The target is an acyl carrier protein from Streptosporangiales, a member of the family that carries growing acyl chains between enzymes. The site combines a helical face, a neighboring strand and part of the C-terminal tail, and the binder is a nanobody.

Target sequence: MSPSEENVTAELMTFVRTRFLDGDPGGELEETSPLLEWGVLDSINSAVLLTFLNERWGDDVDLETIAARDFATVRGIAAMICARSAYPRSATSRSSSATS

Starting nanobody: QVQLVESGGGLVQAGGSLKVSCAASGRILVVPRMAWFRQAPGKEREFVSGIRYDGSTKYADSVKGRFTISRDNTKNTVSLQMDSLKPEDTAVYYCAAKVVTLDDDGYFRFSDYWGQGTQVTVSS

Computed backbone of the complex, before any changes:
């Protein structure tokens, strides 16, 4: 079953708040906050976030090649995940550990 | 360009212990998964153990309780502590990793890499 955009957004808001913003005690983070312009998502933090997305939804959504520009806002990331979940990954693409 | 280099293989008596390590180097942002596989002569390569960036682990049934995988995310290294070794553990042990890079076109990419292997020999 494909994840809902609201659920993905809520999980992403929590991850960004706790991992990158020290809990966001000022309450400044919104779904539309411009994370790239704020400097929150540099190359390493974007890769950490992408790792989380892959571990969380990578079995259902193909996240192997992602444009860095898609990491501008939480809302945009959630929309990207939900759009990709309409085209689920083939099960055979995950069986590369088979014999040589 | 990413490289994986294994070290720590060798000869050990049955019941003994050995630690193998693997270091990933190159233009790497994050290594989401690192794993060990092994291949004995005449056999197919098999999964031994894996560890994710968050520290969660998996083990093949044949090694549970005897082998311990660990990683250092700051050095992009993974280690496999192998205790209570048996002759059937004799194999070439291969390090594998899934790596995130950022290309010049502005795309993050996941790619799989393999090391060259390190020989572990357990004498009876």
């Amino acid at each position: 079953m494909s994840p809902s955009e609201e659920n993905v957004t809520a999980e992403l808001m929590t991850f960004v708040r706790t991992r990158f913003l020290d809990g966001d005690p000022g309450g400044e983070l919104e779904e539309t906050s411009p994370l790239l312009e704020w400097g929150v998502l540099d190359s390493i933090n974007s890769a950490v976030l992408l790792t989380f997305l892959n571990e969380r939804w990578g079995d259902d959504v193909d996240l192997e090649t992602i444009a860095a520009r898609d990491f501008a806002t939480v809302r945009g990331i959630a929309a990207m995940i939900c759009a990709r979940s309409a085209y689920p990954r083939s099960a055979t693409s995950r069986s590369s550990s088979a014999t040589s | 360009q990413v490289q994986l280099v294994e070290s720590g293989g060798g000869l050990v008596q049955a019941g003994g212990s050995l630690k193998v390590s693997c270091a990933a180097s190159g233009r790497i942002l994050v290594v989401p998964r690192m794993a060990w596989f092994r291949q004995a002569p005449g056999k197919e390569r098999e999964f031994v153990s894996g560890i994710r960036y968050d520290g969660s682990t998996k083990y093949a049934d044949s090694v549970k309780g005897r082998f311990t995988i660990s990683r250092d995310n700051t050095k992009n290294t993974v280690s496999l502590q192998m205790d209570s070794l048996k002759p059937e553990d004799t194999a070439v042990y291969y390090c594998a990793a899934k790596v995130v890079t950022l290309d010049d076109d502005g795309y993050f990419r996941f790619s799989d890499y393999w090391g060259q292997g390190t020989q572990v020999t357990v004498s009876s």

Numbering is sequential along each chain, not an antibody scheme. Initially, the nanobody's CDR1 and CDR2 loops meet the target helix between S43 and E55, while CDR3 touches that helix and pairs with the target backbone between E64 and A68. Every structure and binding effect here is computed, and none is measured. Each variant is made from, and compared with, the best design so far, called the parent sequence.

## A hydroxyl at 108

What does F108->Y do in CDR3? It gives a predicted gain and enters the parent sequence. Phenylalanine lies against target S46, L50 and A68, with a backbone hydrogen bond to I66. Tyrosine keeps all of this, reaches target S43 and F71, and hydrogen bonds to S46. A ring with a polar tip plausibly suits a pocket lined by both serines and hydrophobic residues.

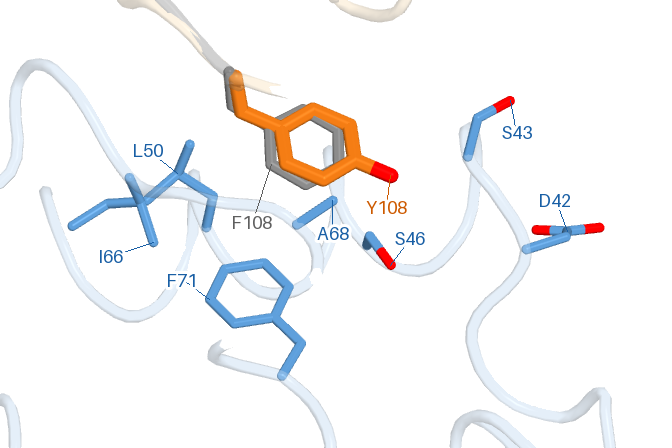
F108->Y, with the old side chain gray, the new one orange and target residues including S43, S46 and F71 blue. Only one of the repeated predictions is pictured each time, with dashes for its possible hydrogen bonds; the text goes by what most predictions agree on, which may be fewer bonds.

## Tyrosine at 29

How does L29->Y fare in CDR1? The predicted loss is large. Leucine touches target S43, I44 and A47, whereas tyrosine gives up A47, and binder Y108 loses target S43. The ring may be too bulky for this spot on the helix.

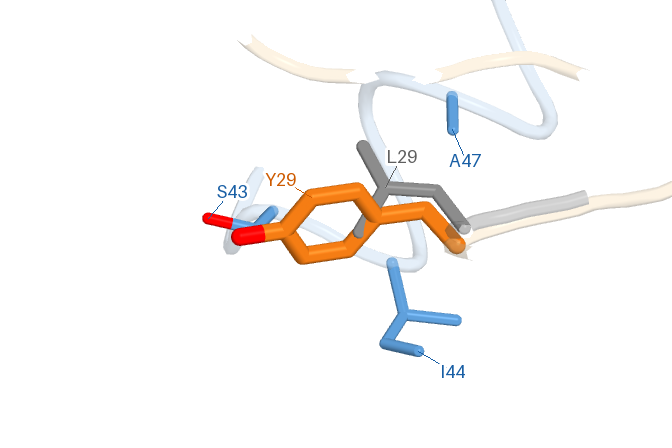
L29->Y beside target S43, I44 and A47.

## Charge at 58

Does K58->E matter in CDR2? Predicted binding is about the same, so the parent sequence stays. Lysine has no lasting target contact and glutamate only grazes target S100, which probably explains why either charge is tolerated.

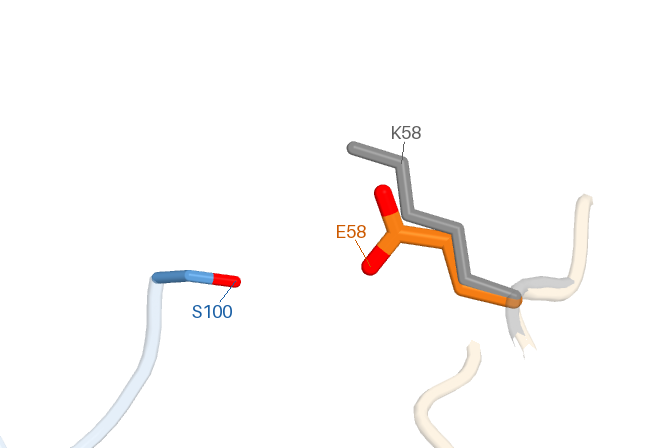
K58->E near target S100, with the old binder overlaid on the new pose.

## Histidine at 109

What about R109->H in CDR3? It is expected to help, and it is carried forward. Both residues hydrogen bond to target T65, but histidine also rests against it, and binder F47 picks up target S100. The compact ring may sit better on the strand, although arginine makes similar contacts in other variants.

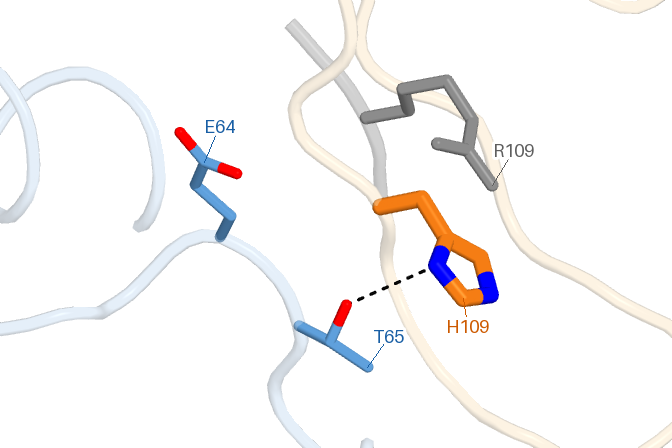
R109->H beside target E64 and T65.

## Alanine at 32

What follows from P32->A in CDR1? The prediction is essentially unchanged, and proline stays. Either residue touches target T51. Binder V30 and Y53 gain target V48 while binder R33 loses its salt bridge to target E55, changes that may offset each other.

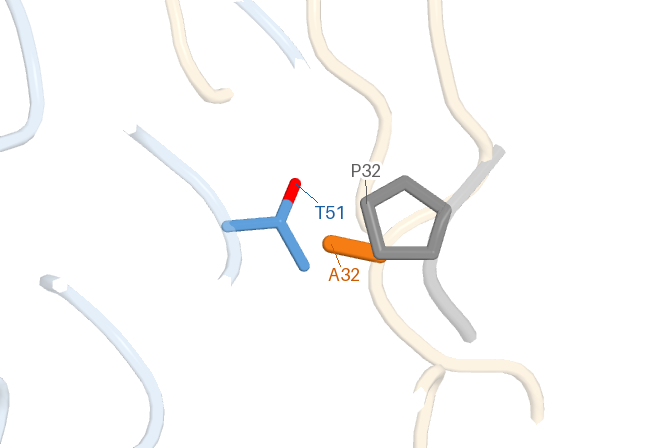
P32->A beside target T51.

## Positions 108, 109 and 112

How does Y108->F/H109->R/D112->N compare? This CDR3 combination is expected to hurt. Position 108 picks up target L50 but loses F71 and the S46 hydrogen bond, position 112 lets go of target A98, and arginine keeps target T65. Two salt bridges to target E55 also disappear. No single substitution can be assigned the blame.

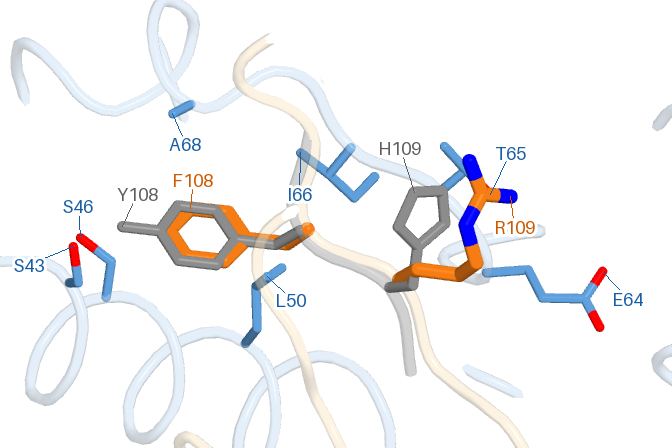
Y108->F/H109->R among target S46, L50, T65 and A68.

## Isoleucine at 29

What happens with the isomer swap L29->I? It brings a large predicted loss. Of leucine's three target partners, only A47 remains, and binder Y108 stops packing against target S43 and S46. Since the size is the same, branching nearer the backbone is the likely problem.

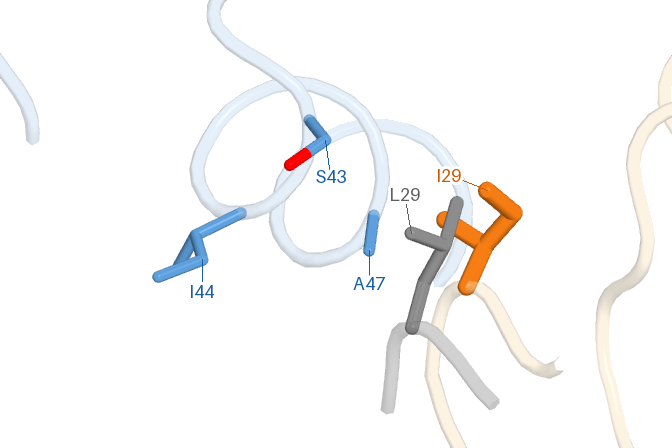
L29->I beside target S43, I44 and A47.

## Phenylalanine at 29

And L29->F? It is expected to hurt badly. The ring keeps target S43 but loses I44 and A47. All three replacements at 29 also cost binder Y108 its contact with target S43, suggesting that leucine's particular shape helps both loops settle.

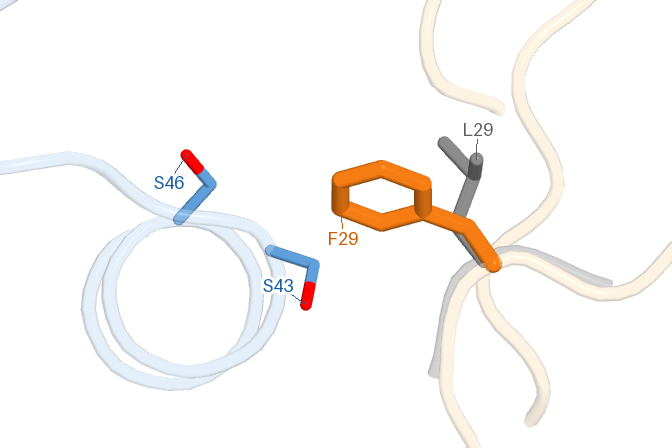
L29->F near target S43 and S46, with the old binder overlaid on the new pose.

## Valine at 32

Where does P32->V lead? To a predicted loss. Valine still touches target T51, and contacts with target V48 appear, but the E55 salt bridge from binder R33 breaks. Alanine does the same without a penalty, so the difference may lie at the target's tail, where this variant loses an S100 contact and an A98 hydrogen bond.

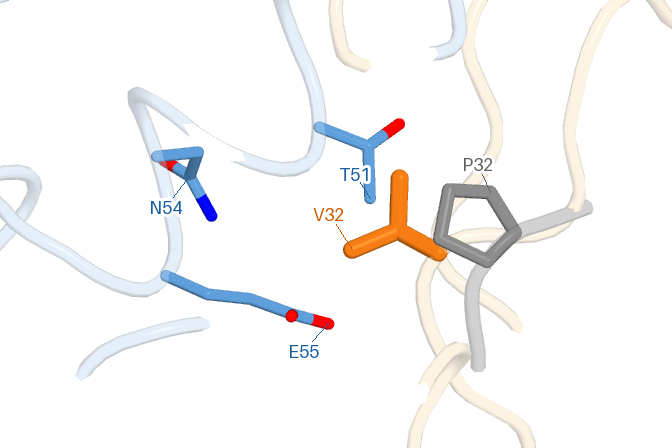
P32->V near target T51, N54 and E55.

## Positions 58, 108 and 109

What is the effect of K58->E/Y108->F/H109->R? A large loss is predicted. Position 108 gains target L50 but gives up S43, F71 and the S46 hydrogen bond. Arginine retains target T65, glutamate makes no stable contact, and binder L29 loses target I44. As K58->E alone is neutral, the two reversions are the likelier cause.

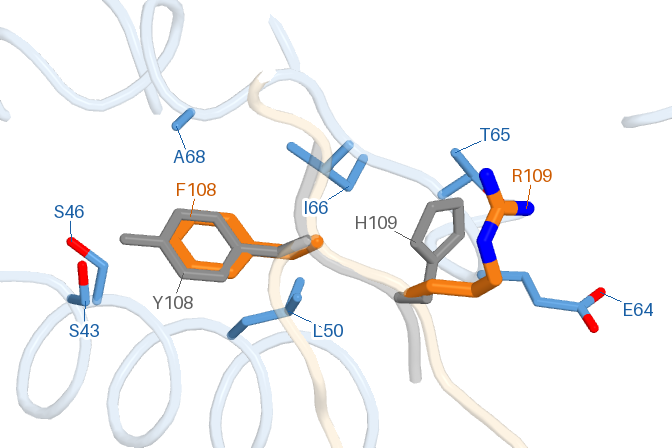
Y108->F/H109->R near target S43, S46, L50 and T65.

## Positions 32, 110 and 112

How does P32->A/F110->Y/D112->N fare? It yields a predicted gain, and all three join the parent sequence. Alanine keeps target T51. In CDR3, tyrosine loses that residue but retains target L50, N54 and the E64 backbone bond, while asparagine trades the hold on target A98 for a brush with S96.

Binder Y53 gains target V48 and binder V100 gains target L50, so closer hydrophobic packing on the helix may contribute. P32->A alone is neutral and the other two are not isolated, so the credit belongs to the set.

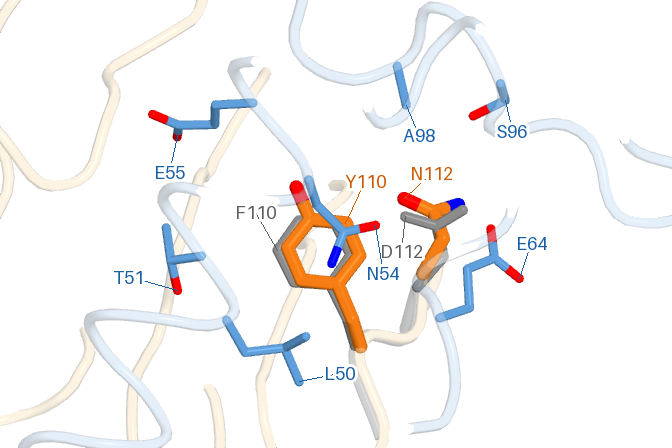
F110->Y/D112->N with target L50, N54, E64, S96 and A98.

## Isoleucine at 30

Does V30->I change things in CDR1? Predicted binding holds level, and valine stays. The longer side chain adds target I44 to A47 and V48, but binder V100 loses target L50, perhaps an even trade.

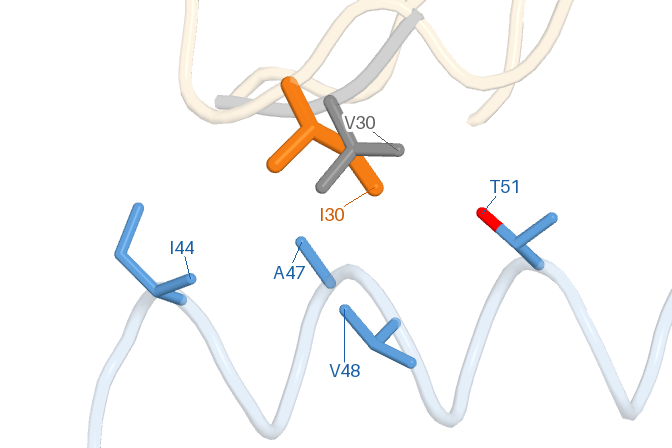
V30->I beside target I44, A47 and V48.

## Positions 100, 108 and 109

What comes of V100->I/Y108->L/H109->I in CDR3? The result is a predicted loss. Position 100 adds target T51, and 108 exchanges target S43 for L50. Position 109 loses its hydrogen bond to target T65, and binder Y110 loses target L50. Purely aliphatic side chains may be a poorer match for this partly polar surface.

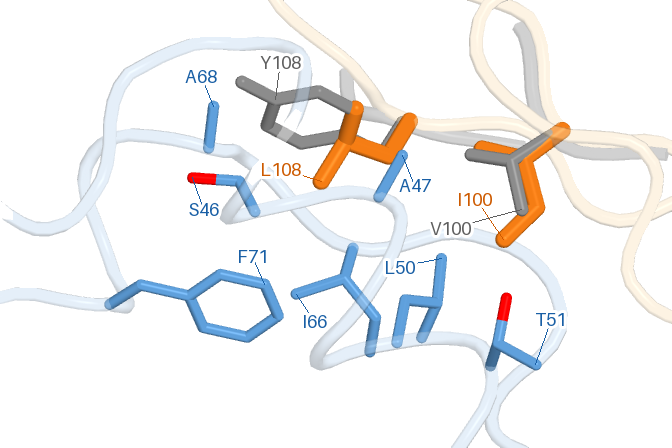
V100->I/Y108->L among target S46, L50, T51 and F71.

## Positions 32, 107 and 110

What does A32->P/Y107->S/Y110->F do? It is expected to hurt greatly, and the pose shifts. In CDR3, Y107 lies on target T65 and A67 and hydrogen bonds to R69, whereas serine hardly reaches the strand. Proline keeps target T51, and phenylalanine swaps packing on target E64 for T51. Losing the ring at 107 is a plausible cause, but the two reversions may share in it.

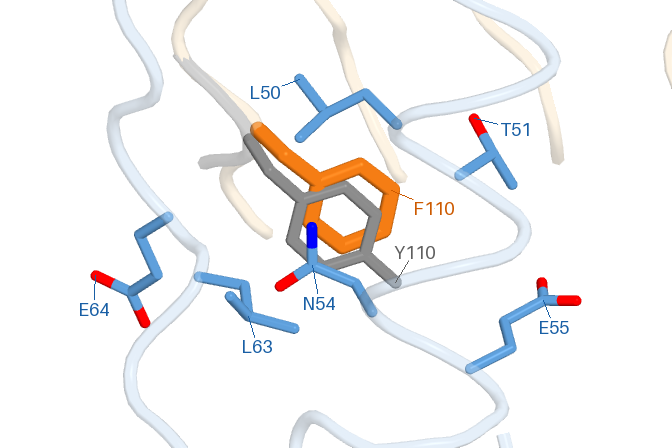
Y110->F near target L50, T51, N54 and E64.

## Glutamine at 102

Does L102->Q matter in CDR3? It is neutral in the prediction and is not kept. Both side chains only skim target S43, so polarity here seems to count for little.

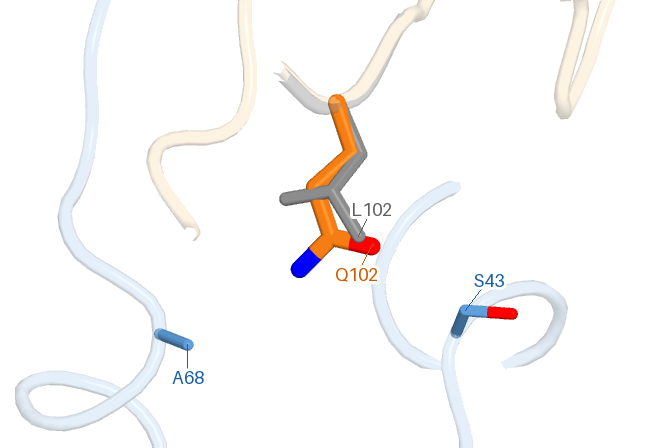
L102->Q near target S43 and A68.

## Glycine at 108

What happens with Y108->G? The predicted loss is severe. Glycine removes the side chain that touches target S43, S46, A68 and F71, and it makes the backbone more flexible. No reliable pose emerges, so the new contacts cannot be described.

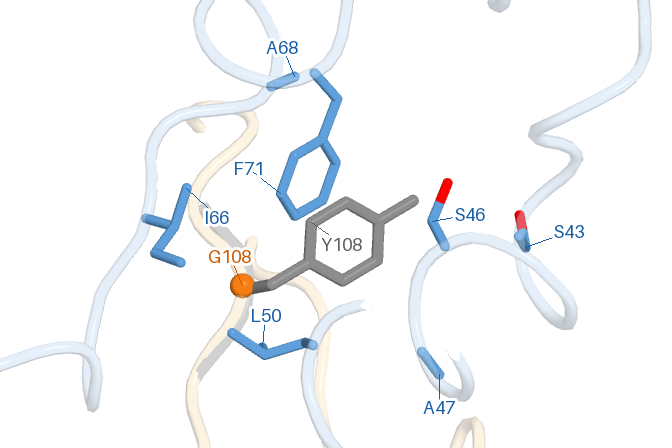
Y108->G with target S43, S46, A68 and F71.

## Alanine at 108

And Y108->A? This too is a large predicted loss, with no trustworthy pose. Alanine lacks glycine's unusual flexibility, which points to the unfilled pocket as their shared problem.

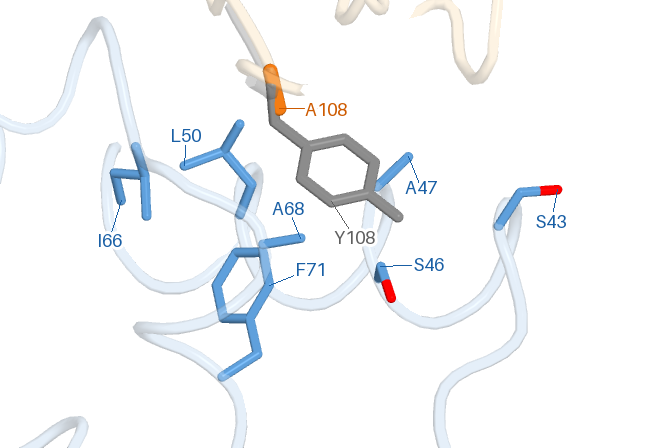
Y108->A with target S43, S46, A68 and F71.

## Threonine at 106

How does G106->T compare in CDR3? No real change is predicted, and glycine stays. The hydrogen bond to target A68 runs between backbones and survives the added side chain. Binder Y107 loses its bond to target R69, apparently at little cost.

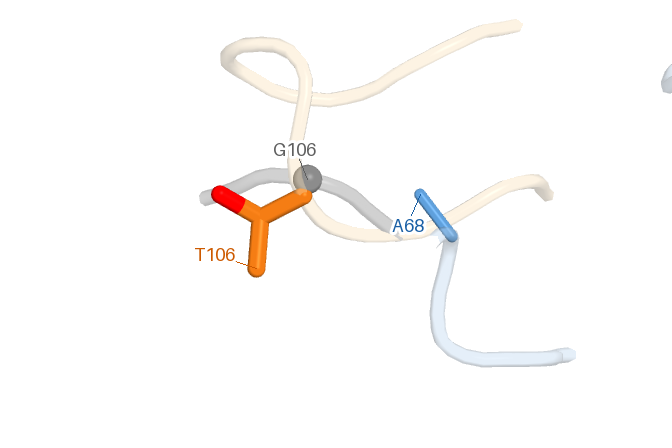
G106->T beside target A68.

## Positions 30, 52 and 107

What about V30->T/R52->K/Y107->H, one substitution in each CDR? Together they are expected to hurt. Threonine loses valine's packing on target A47 and V48, and position 52 stays at the fringe of target E55. Histidine keeps target T65 and A67 but not the R69 bond. Binder L29, Y53 and V100 each lose a helix contact too, so poorer hydrophobic packing is a reasonable guess at the cause.

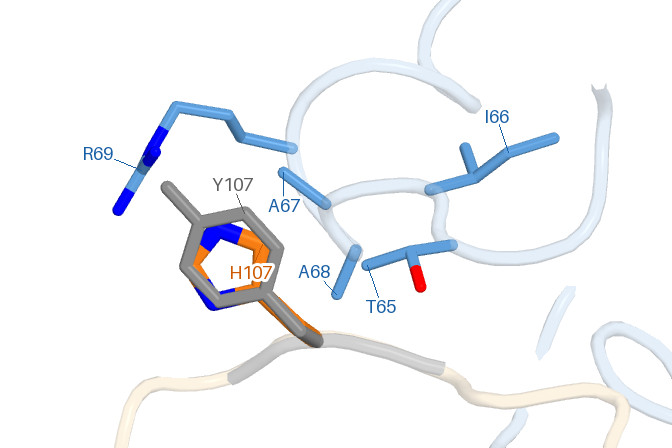
Y107->H along target T65, A67 and R69.

## What this target wants

The best design overall carries P32->A/F108->Y/R109->H/F110->Y/D112->N. It shows a large predicted gain over the start, with a confidently modelled interface.

Final sequence: QVQLVESGGGLVQAGGSLKVSCAASGRILVVARMAWFRQAPGKEREFVSGIRYDGSTKYADSVKGRFTISRDNTKNTVSLQMDSLKPEDTAVYYCAAKVVTLDDDGYYHYSNYWGQGTQVTVSS

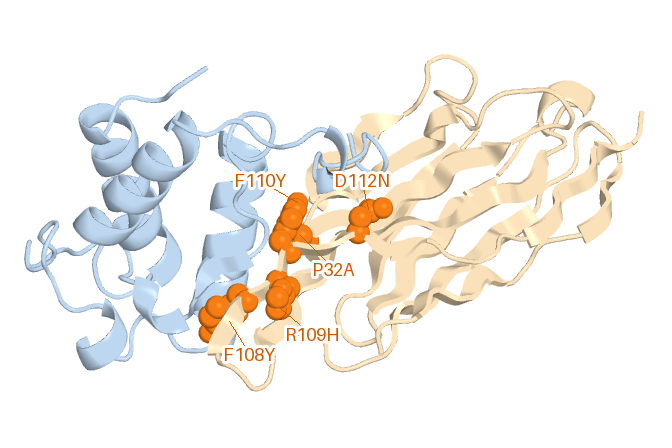
The final complex, with the target pale blue, the binder pale orange and side chains that differ from the start as orange spheres.

The predictions favor a CDR3 that pairs its backbone with target E64, I66 and A68 and lays rings along that stretch. Binder position 108 needs a large side chain, preferably tyrosine, among target S43, S46, A68 and F71. Its S46 hydrogen bond is absent from the final model, so fit may matter more than that bond. Histidine is favored at 109, while the tyrosines at 107 and 110, alanine at 32 and asparagine at 112 are supported only in combinations.

Against the helix, the predictions favor leucine specifically at binder 29, backed by modest hydrophobic side chains at 30 and 100. Binder positions 58, 102 and 106 tolerate the single substitutions tried. Avoid rings or isoleucine at 29, valine at 32 and tiny residues at 108, and be wary of combinations that shrink 107 or make 30 polar.